Substitutions in a minibinder against a bacterial CRM domain-containing protein

The target is a CRM domain-containing protein from bacteria.

Target sequence: MTGQQEQAKLMGSDRRYLRSVAHHLQPVVHIGKTGVTANVLAEIDRALEQHELIKIRILDFKAEKKTLSQTIAADTGSEMVGIVGHISMFYRQHPDPERRHIDIPSRTR

Starting binder sequence: SRERTRRRVEEAREFHGKRLRAAEESFAAIAESEAFKAAGGDLEALNERLQFVLAIIRDGFRENLRRILQ

The predicted pose of the binder on its target:
């Protein structure tokens, strides 16, 4: 596959698609006053491994929610899909092709 | 099949390697940032967080290999 540029990030249309898929999902991780502890980060990593697309409820940190979400994405190797109210959404494609659940339209065409 | 298994292992290895490099680069960038320096520049605390992230990545890789090779 020489000569092709690898895209590292989701396209805007991909994010919109992922947000629509996530619409009816329930948050699987809750972040409270203690923030993103070691245990919370491990929990987020496991959730991404199992589901690829997750919602996280962030109950505190109003002014810092976007920055906190960006840090979570970096630490877990995931991509931030969006923030709606107290919910941040993250996507990480499973490395094992046979465990992947979500098709990204721009990448399958 | 053996070819399918080999491909799955290759993908896991590449994913693991990319995560390791990205984590190290991210922490290096934090260590050089003005915000980190202004906050007191606690390199020991930053390194402890990095080591925990690296452990998560390594544990995930090991578990992925276990599942593929069952």

All structures and binding outcomes here are in silico predictions, not measurements.

1. The binder gets tryptophan in place of Phe15 and lysine in place of Arg49, and computed binding goes down sharply. In the starting design, Phe15 rests against target Arg92 and Pro95, while Arg49 forms a salt bridge with target Asp75. The variant cannot be placed reliably. The bigger ring may not fit, or lysine may reach less well, but this trial cannot separate the two.

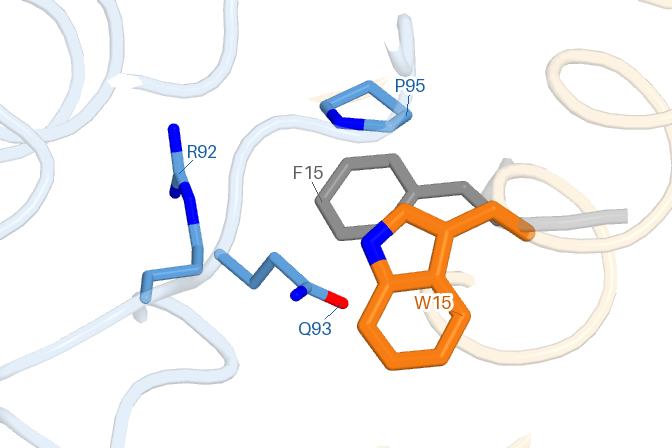
Tryptophan (orange) in place of Phe15 (gray), overlaid on the earlier pose, with target Arg92, Gln93 and Pro95 in blue. Only one of the repeated predictions is pictured each time, with dashes for its possible hydrogen bonds; the discussion ignores those that don't recur across predictions.

2. Threonine in place of Ile68, on helix 3, is strongly disfavored by the calculation. The isoleucine only grazes target Asp96, so its contacts don't explain why the variant has no dependable pose. A polar residue here might weaken the binder's own packing.

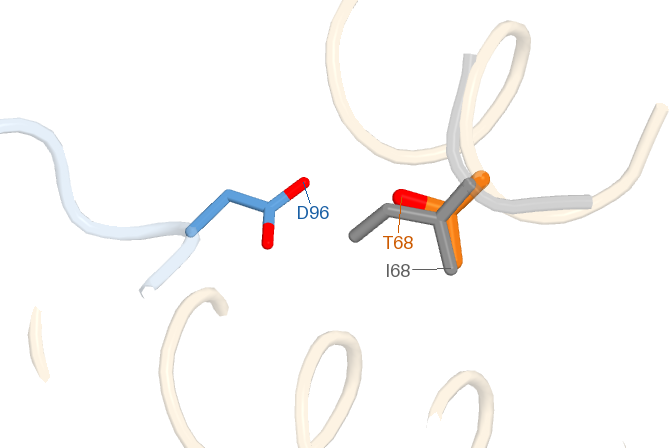
Threonine in place of Ile68, overlaid on the earlier pose near target Asp96.

3. Phenylalanine in place of Asn64, on helix 3, leaves computed binding about level. A hydrogen bond to target Glu49 gives way to packing against target Asp96, and binder Glu11 loses its salt bridge to target Arg100. The gain may offset the losses.

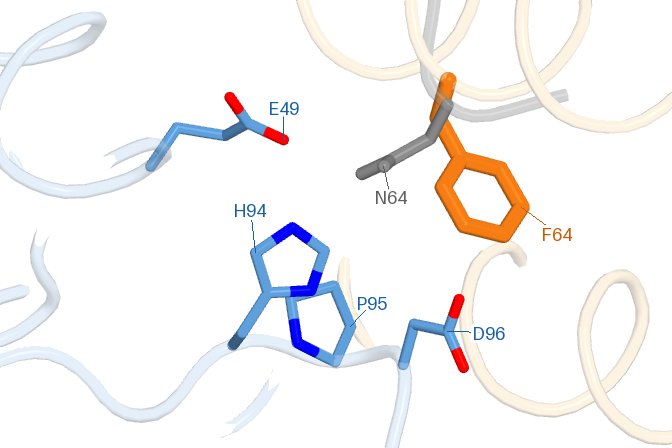
Phenylalanine in place of Asn64, with target Glu49, His94, Pro95 and Asp96.

4. Alanine in place of Arg4, early in helix 1, makes little difference in silico. The arginine lies against target Glu98 and pairs with its charge, while alanine makes no lasting contact. That salt bridge seems dispensable, perhaps because binder Arg8 also engages Glu98.

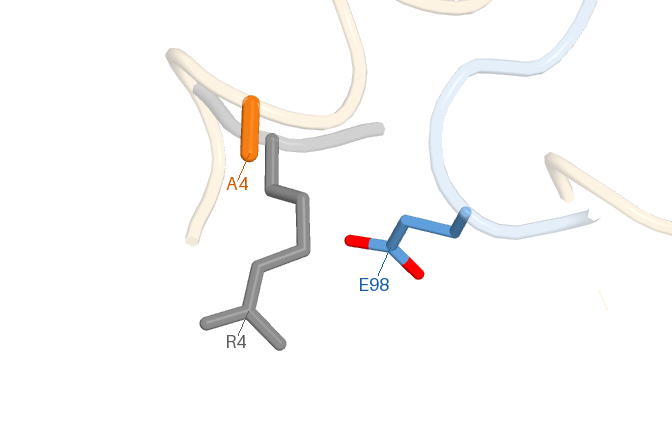
Alanine in place of Arg4, with target Glu98.

5. Arginine in place of Lys18, on helix 1, is predicted to boost binding greatly. Lysine just brushes target Glu6, whereas arginine packs against target Gln7, and binder Asn64 loses its hydrogen bond to target Glu49. The broad guanidinium group may offer a better packing surface, though that hardly explains so large a gain. This variant becomes the working design.

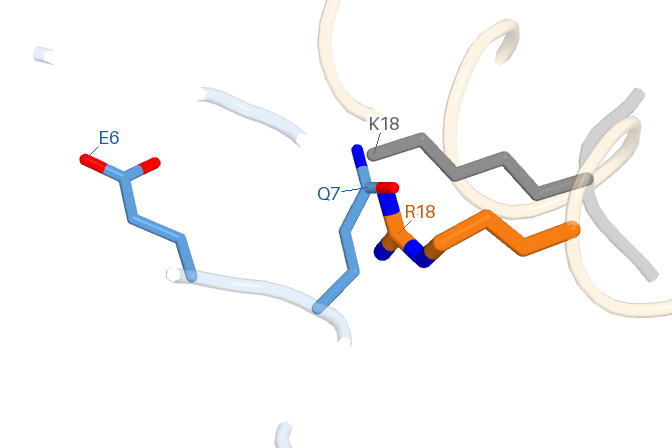
Arginine in place of Lys18, with target Glu6 and Gln7.

6. With glutamate in place of Arg19 and histidine in place of Phe52, the binder badly underperforms the working design in silico. Arg19 normally forms a salt bridge with target Asp45 and hydrogen bonds to the backbone of target Asp75 and Thr76, while Phe52 covers target Ala38. No trustworthy pose emerges for the variant. Reversing the charge beside Asp45 is a likely cause, but neither substitution is tested alone.

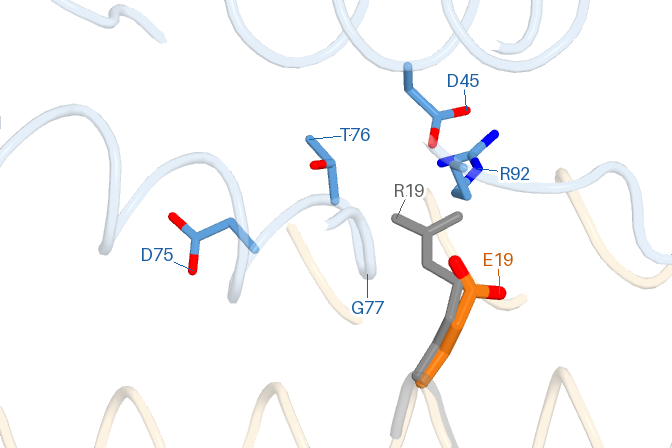
Glutamate in place of Arg19, overlaid on the earlier pose with target Asp45, Asp75, Thr76 and Arg92.

7. Alanine in place of Phe52 and tyrosine in place of Arg67, both on helix 3, are together favored by the calculation. Alanine gives up most of the contact with target Ala38. Tyrosine loses the salt bridge to target Glu49 but still lies against target Arg99, now without a like charge. Binder Asn64 gains a hydrogen bond to Arg99, and binder Arg4 and Arg8 add packing, while binder Glu11 loses a salt bridge and Arg19 a backbone hydrogen bond. Relief of repulsion is a plausible reason, although the credit belongs to the pair. Both enter the working design.

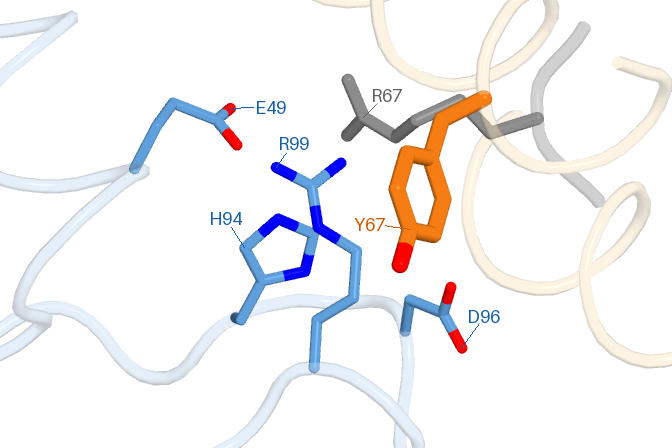
Tyrosine in place of Arg67, with target Glu49, His94, Asp96 and Arg99.

8. Serine in place of Asn64 is expected to hurt. The hydrogen bond to target Arg99 disappears, leaving only a glancing contact with target Glu49, and binder Arg19 stops packing against target Thr76. Serine is probably too short to span the gap.

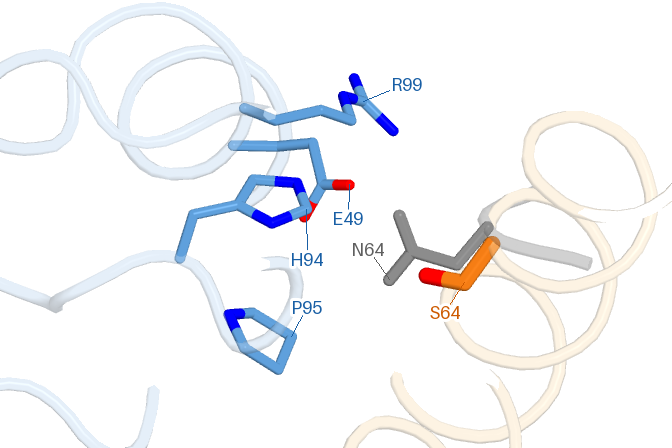
Serine in place of Asn64, with target Glu49, His94, Pro95 and Arg99.

9. Glutamate in place of Tyr67 has no clear effect on computed binding. It forms a salt bridge with target Arg99, but the tyrosine's packing and binder Asn64's hydrogen bond to that residue are lost, along with some packing by binder Arg4 and Arg19. The new charge pair seems only to repay those losses, and tyrosine stays.

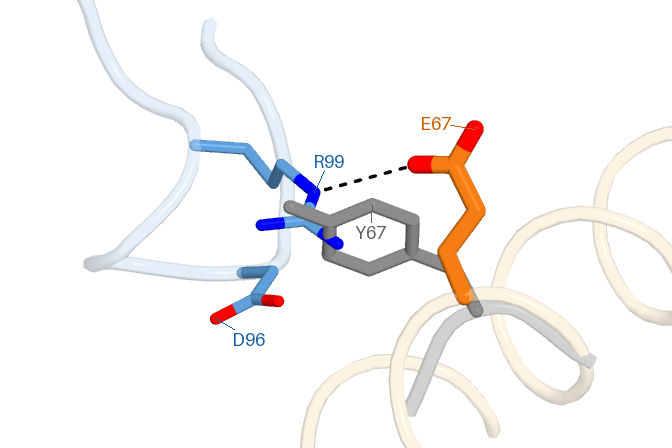
Glutamate in place of Tyr67, with target Asp96 and Arg99.

10. Phenylalanine in place of Ala12, on helix 1, is predicted to diminish binding severely. Alanine scarcely reaches target Pro95, while the ring presses on both Pro95 and Asp96. Meanwhile binder Arg4 and Arg8 lose their packing against target Glu98 and Asp96, respectively. The added bulk may keep the helix from settling against this loop.

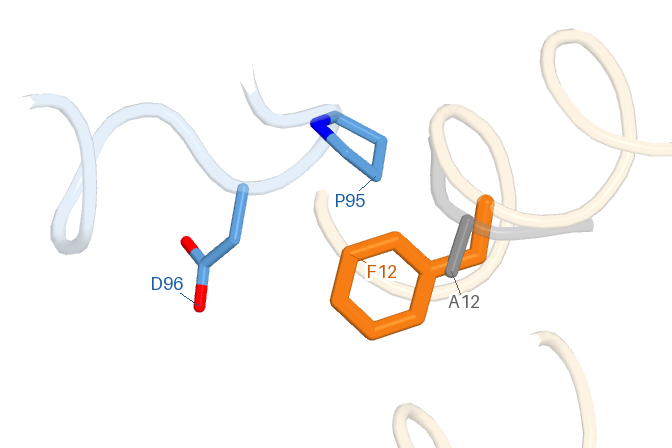
Phenylalanine in place of Ala12, with target Pro95 and Asp96.

11. With tyrosine in place of Phe27, on helix 1, computed binding goes up. Phenylalanine only skims target Asp75, whereas tyrosine packs against it and makes a hydrogen bond. Binder Arg49 also gains a hydrogen bond to the backbone of target Val36. The hydroxyl likely gives the acidic residue a partner that a bare ring cannot supply. The working design keeps this substitution.

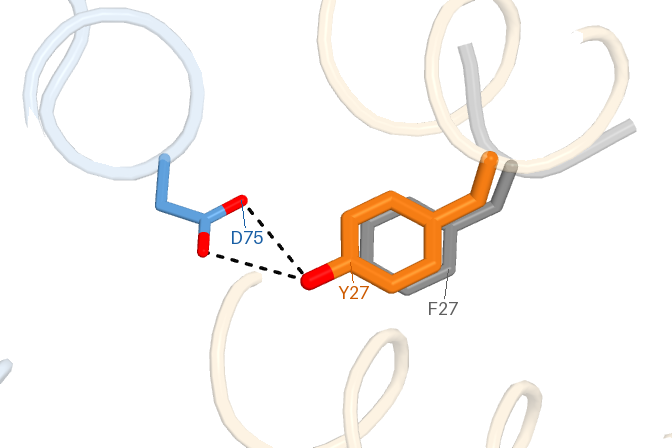
Tyrosine in place of Phe27, with target Asp75.

12. Glycine in place of Phe15 is heavily disfavored by the calculation. With no ring to lie against target Arg92 and Pro95, the binder finds no convincing placement. Glycine's flexibility may also destabilize helix 1.

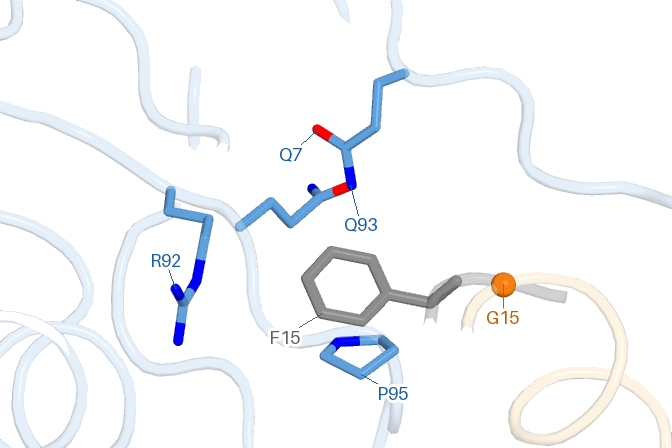
Glycine in place of Phe15, overlaid on the earlier pose with target Gln7, Arg92, Gln93 and Pro95.

13. Proline in place of Glu11 roughly matches the working design in silico. Either residue has only marginal contact with target Pro95, and binder Arg19 regains a hydrogen bond to the backbone of target Asp75. Proline usually strains a helix, so this tolerance deserves caution. It is not carried forward.

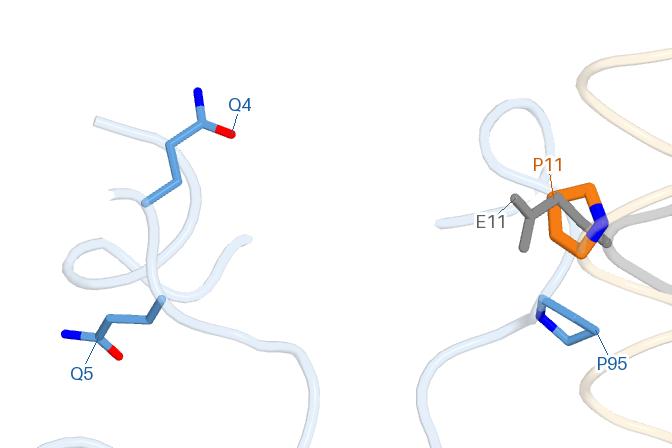
Proline in place of Glu11, with target Gln4, Gln5 and Pro95.

14. Lysine in place of Arg4 is predicted to be neutral. It preserves both the packing and the salt bridge with target Glu98. Since alanine is also tolerated, this position appears to contribute little.

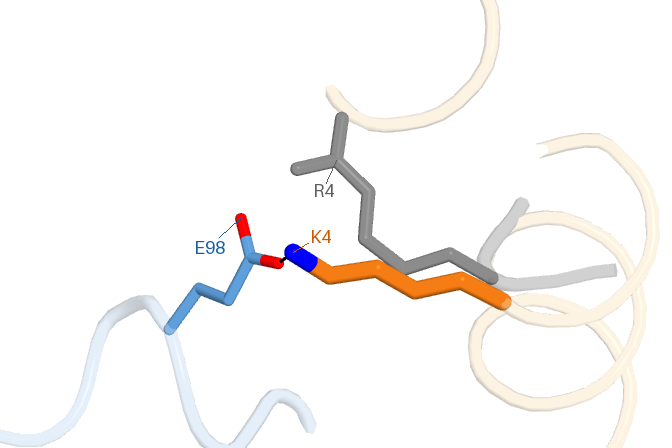
Lysine in place of Arg4, with target Glu98.

15. Isoleucine in place of Ser26, on helix 1, is expected neither to help nor to hurt. Serine has no consistent contact with the target, and isoleucine reaches target Ala74. That hydrophobic patch may be too small to matter.

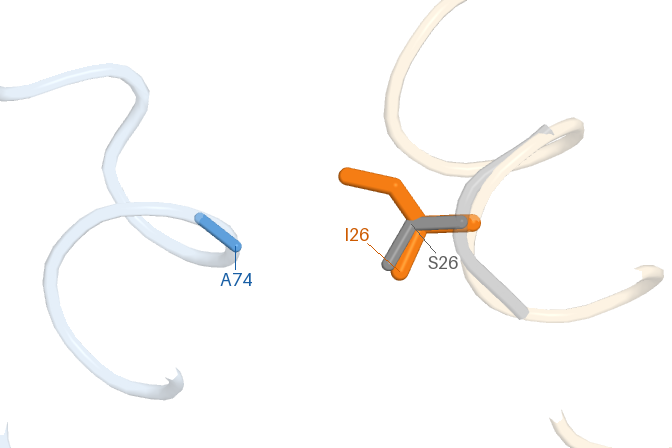
Isoleucine in place of Ser26, with target Ala74.

16. Glutamate in place of Arg18 and isoleucine in place of Arg49 send computed binding down. In this background, neither residue at position 18 holds a steady target contact. Arg49, however, bonds to the backbone of target Val36, leans on target Leu41 and pairs with target Asp75, whereas isoleucine merely brushes target Ala38 and Leu41. The contacts point to position 49, but the large effect at position 18 in trial 5 means either could be responsible.

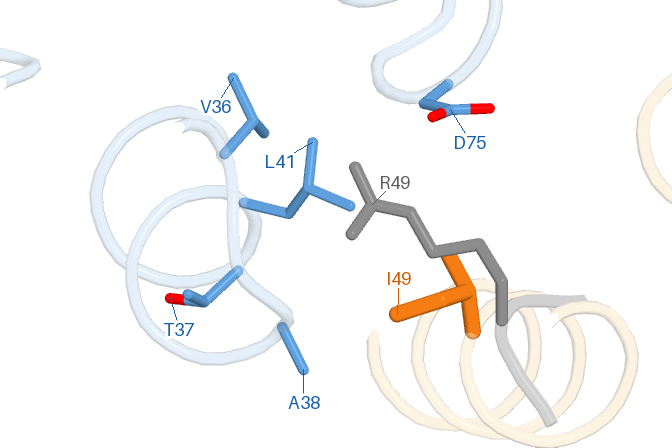
Isoleucine in place of Arg49, with target Val36, Ala38, Leu41 and Asp75.

17. Glutamate in place of Phe15 underperforms by a wide margin in silico. The packing against target Arg92 and Pro95 is gone, glutamate finds no stable partner, and the binder adopts a different pose. An opposite charge for Arg92 apparently cannot replace the ring's flat, nonpolar surface.

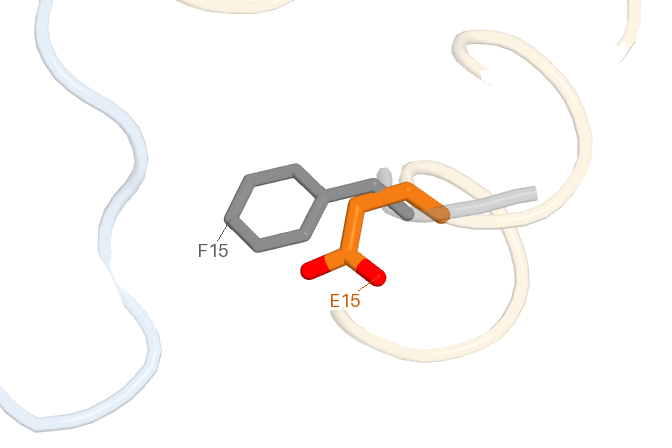
Glutamate in place of Phe15, with the old binder overlaid on the new pose.

18. Valine in place of Ser26 and isoleucine in place of Val53 leave computed binding essentially unchanged. Val26 makes no sustained target contact. Ile53, on helix 3, keeps the packing against target Asp75 and adds target Leu41, while binder Arg19 loses its packing against target Thr76. These small shifts may cancel, and neither substitution is kept.

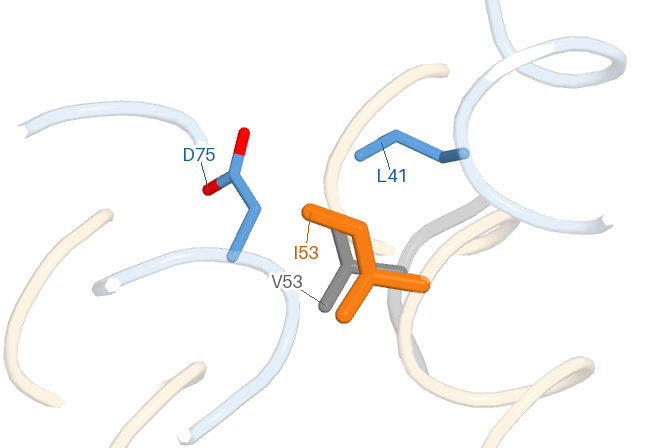
Isoleucine in place of Val53, with target Leu41 and Asp75.

The best design overall is the one from trial 11, which far outperforms the start in silico and has a confidently predicted interface. It carries arginine in place of Lys18, tyrosine in place of Phe27, alanine in place of Phe52 and tyrosine in place of Arg67.

Final sequence: SRERTRRRVEEAREFHGRRLRAAEESYAAIAESEAFKAAGGDLEALNERLQAVLAIIRDGFRENLRYILQ

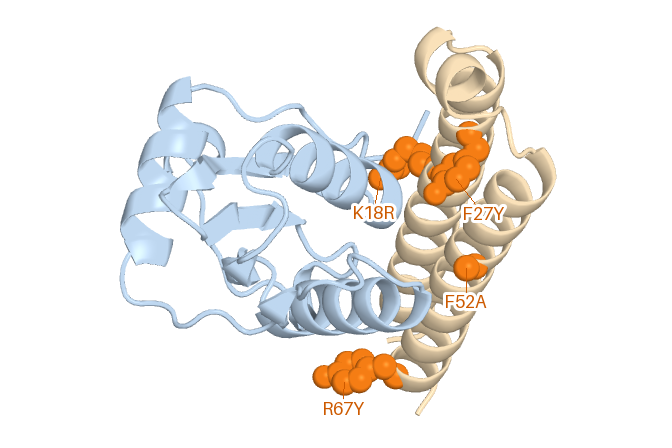
The final complex, with the target pale blue, the binder pale orange and the side chains that differ from the start as orange spheres.

The predictions favor a binder that meets this target's acidic residues with arginines and hydrogen bond donors: Arg8 for target Asp96 and Glu98, Arg19 for target Asp45, and Tyr27 and Arg49 for target Asp75. On helix 1 they also favor phenylalanine at position 15 against target Arg92 and Pro95, a small residue at 12, and arginine over lysine at 18. On helix 3, binder Val53 and Ile56 provide nonpolar packing, position 64 does better with asparagine or phenylalanine than serine, and tyrosine or glutamate at 67 suits target Arg99. Binder positions 4, 11 and 26 tolerate the substitutions tried, and 52 needs no ring when Tyr67 is present.

The calculations argue against replacing binder Phe15, adding bulk at 12 or putting threonine at 68. They also discourage removing Arg19 or Arg49, though that evidence comes only from paired substitutions.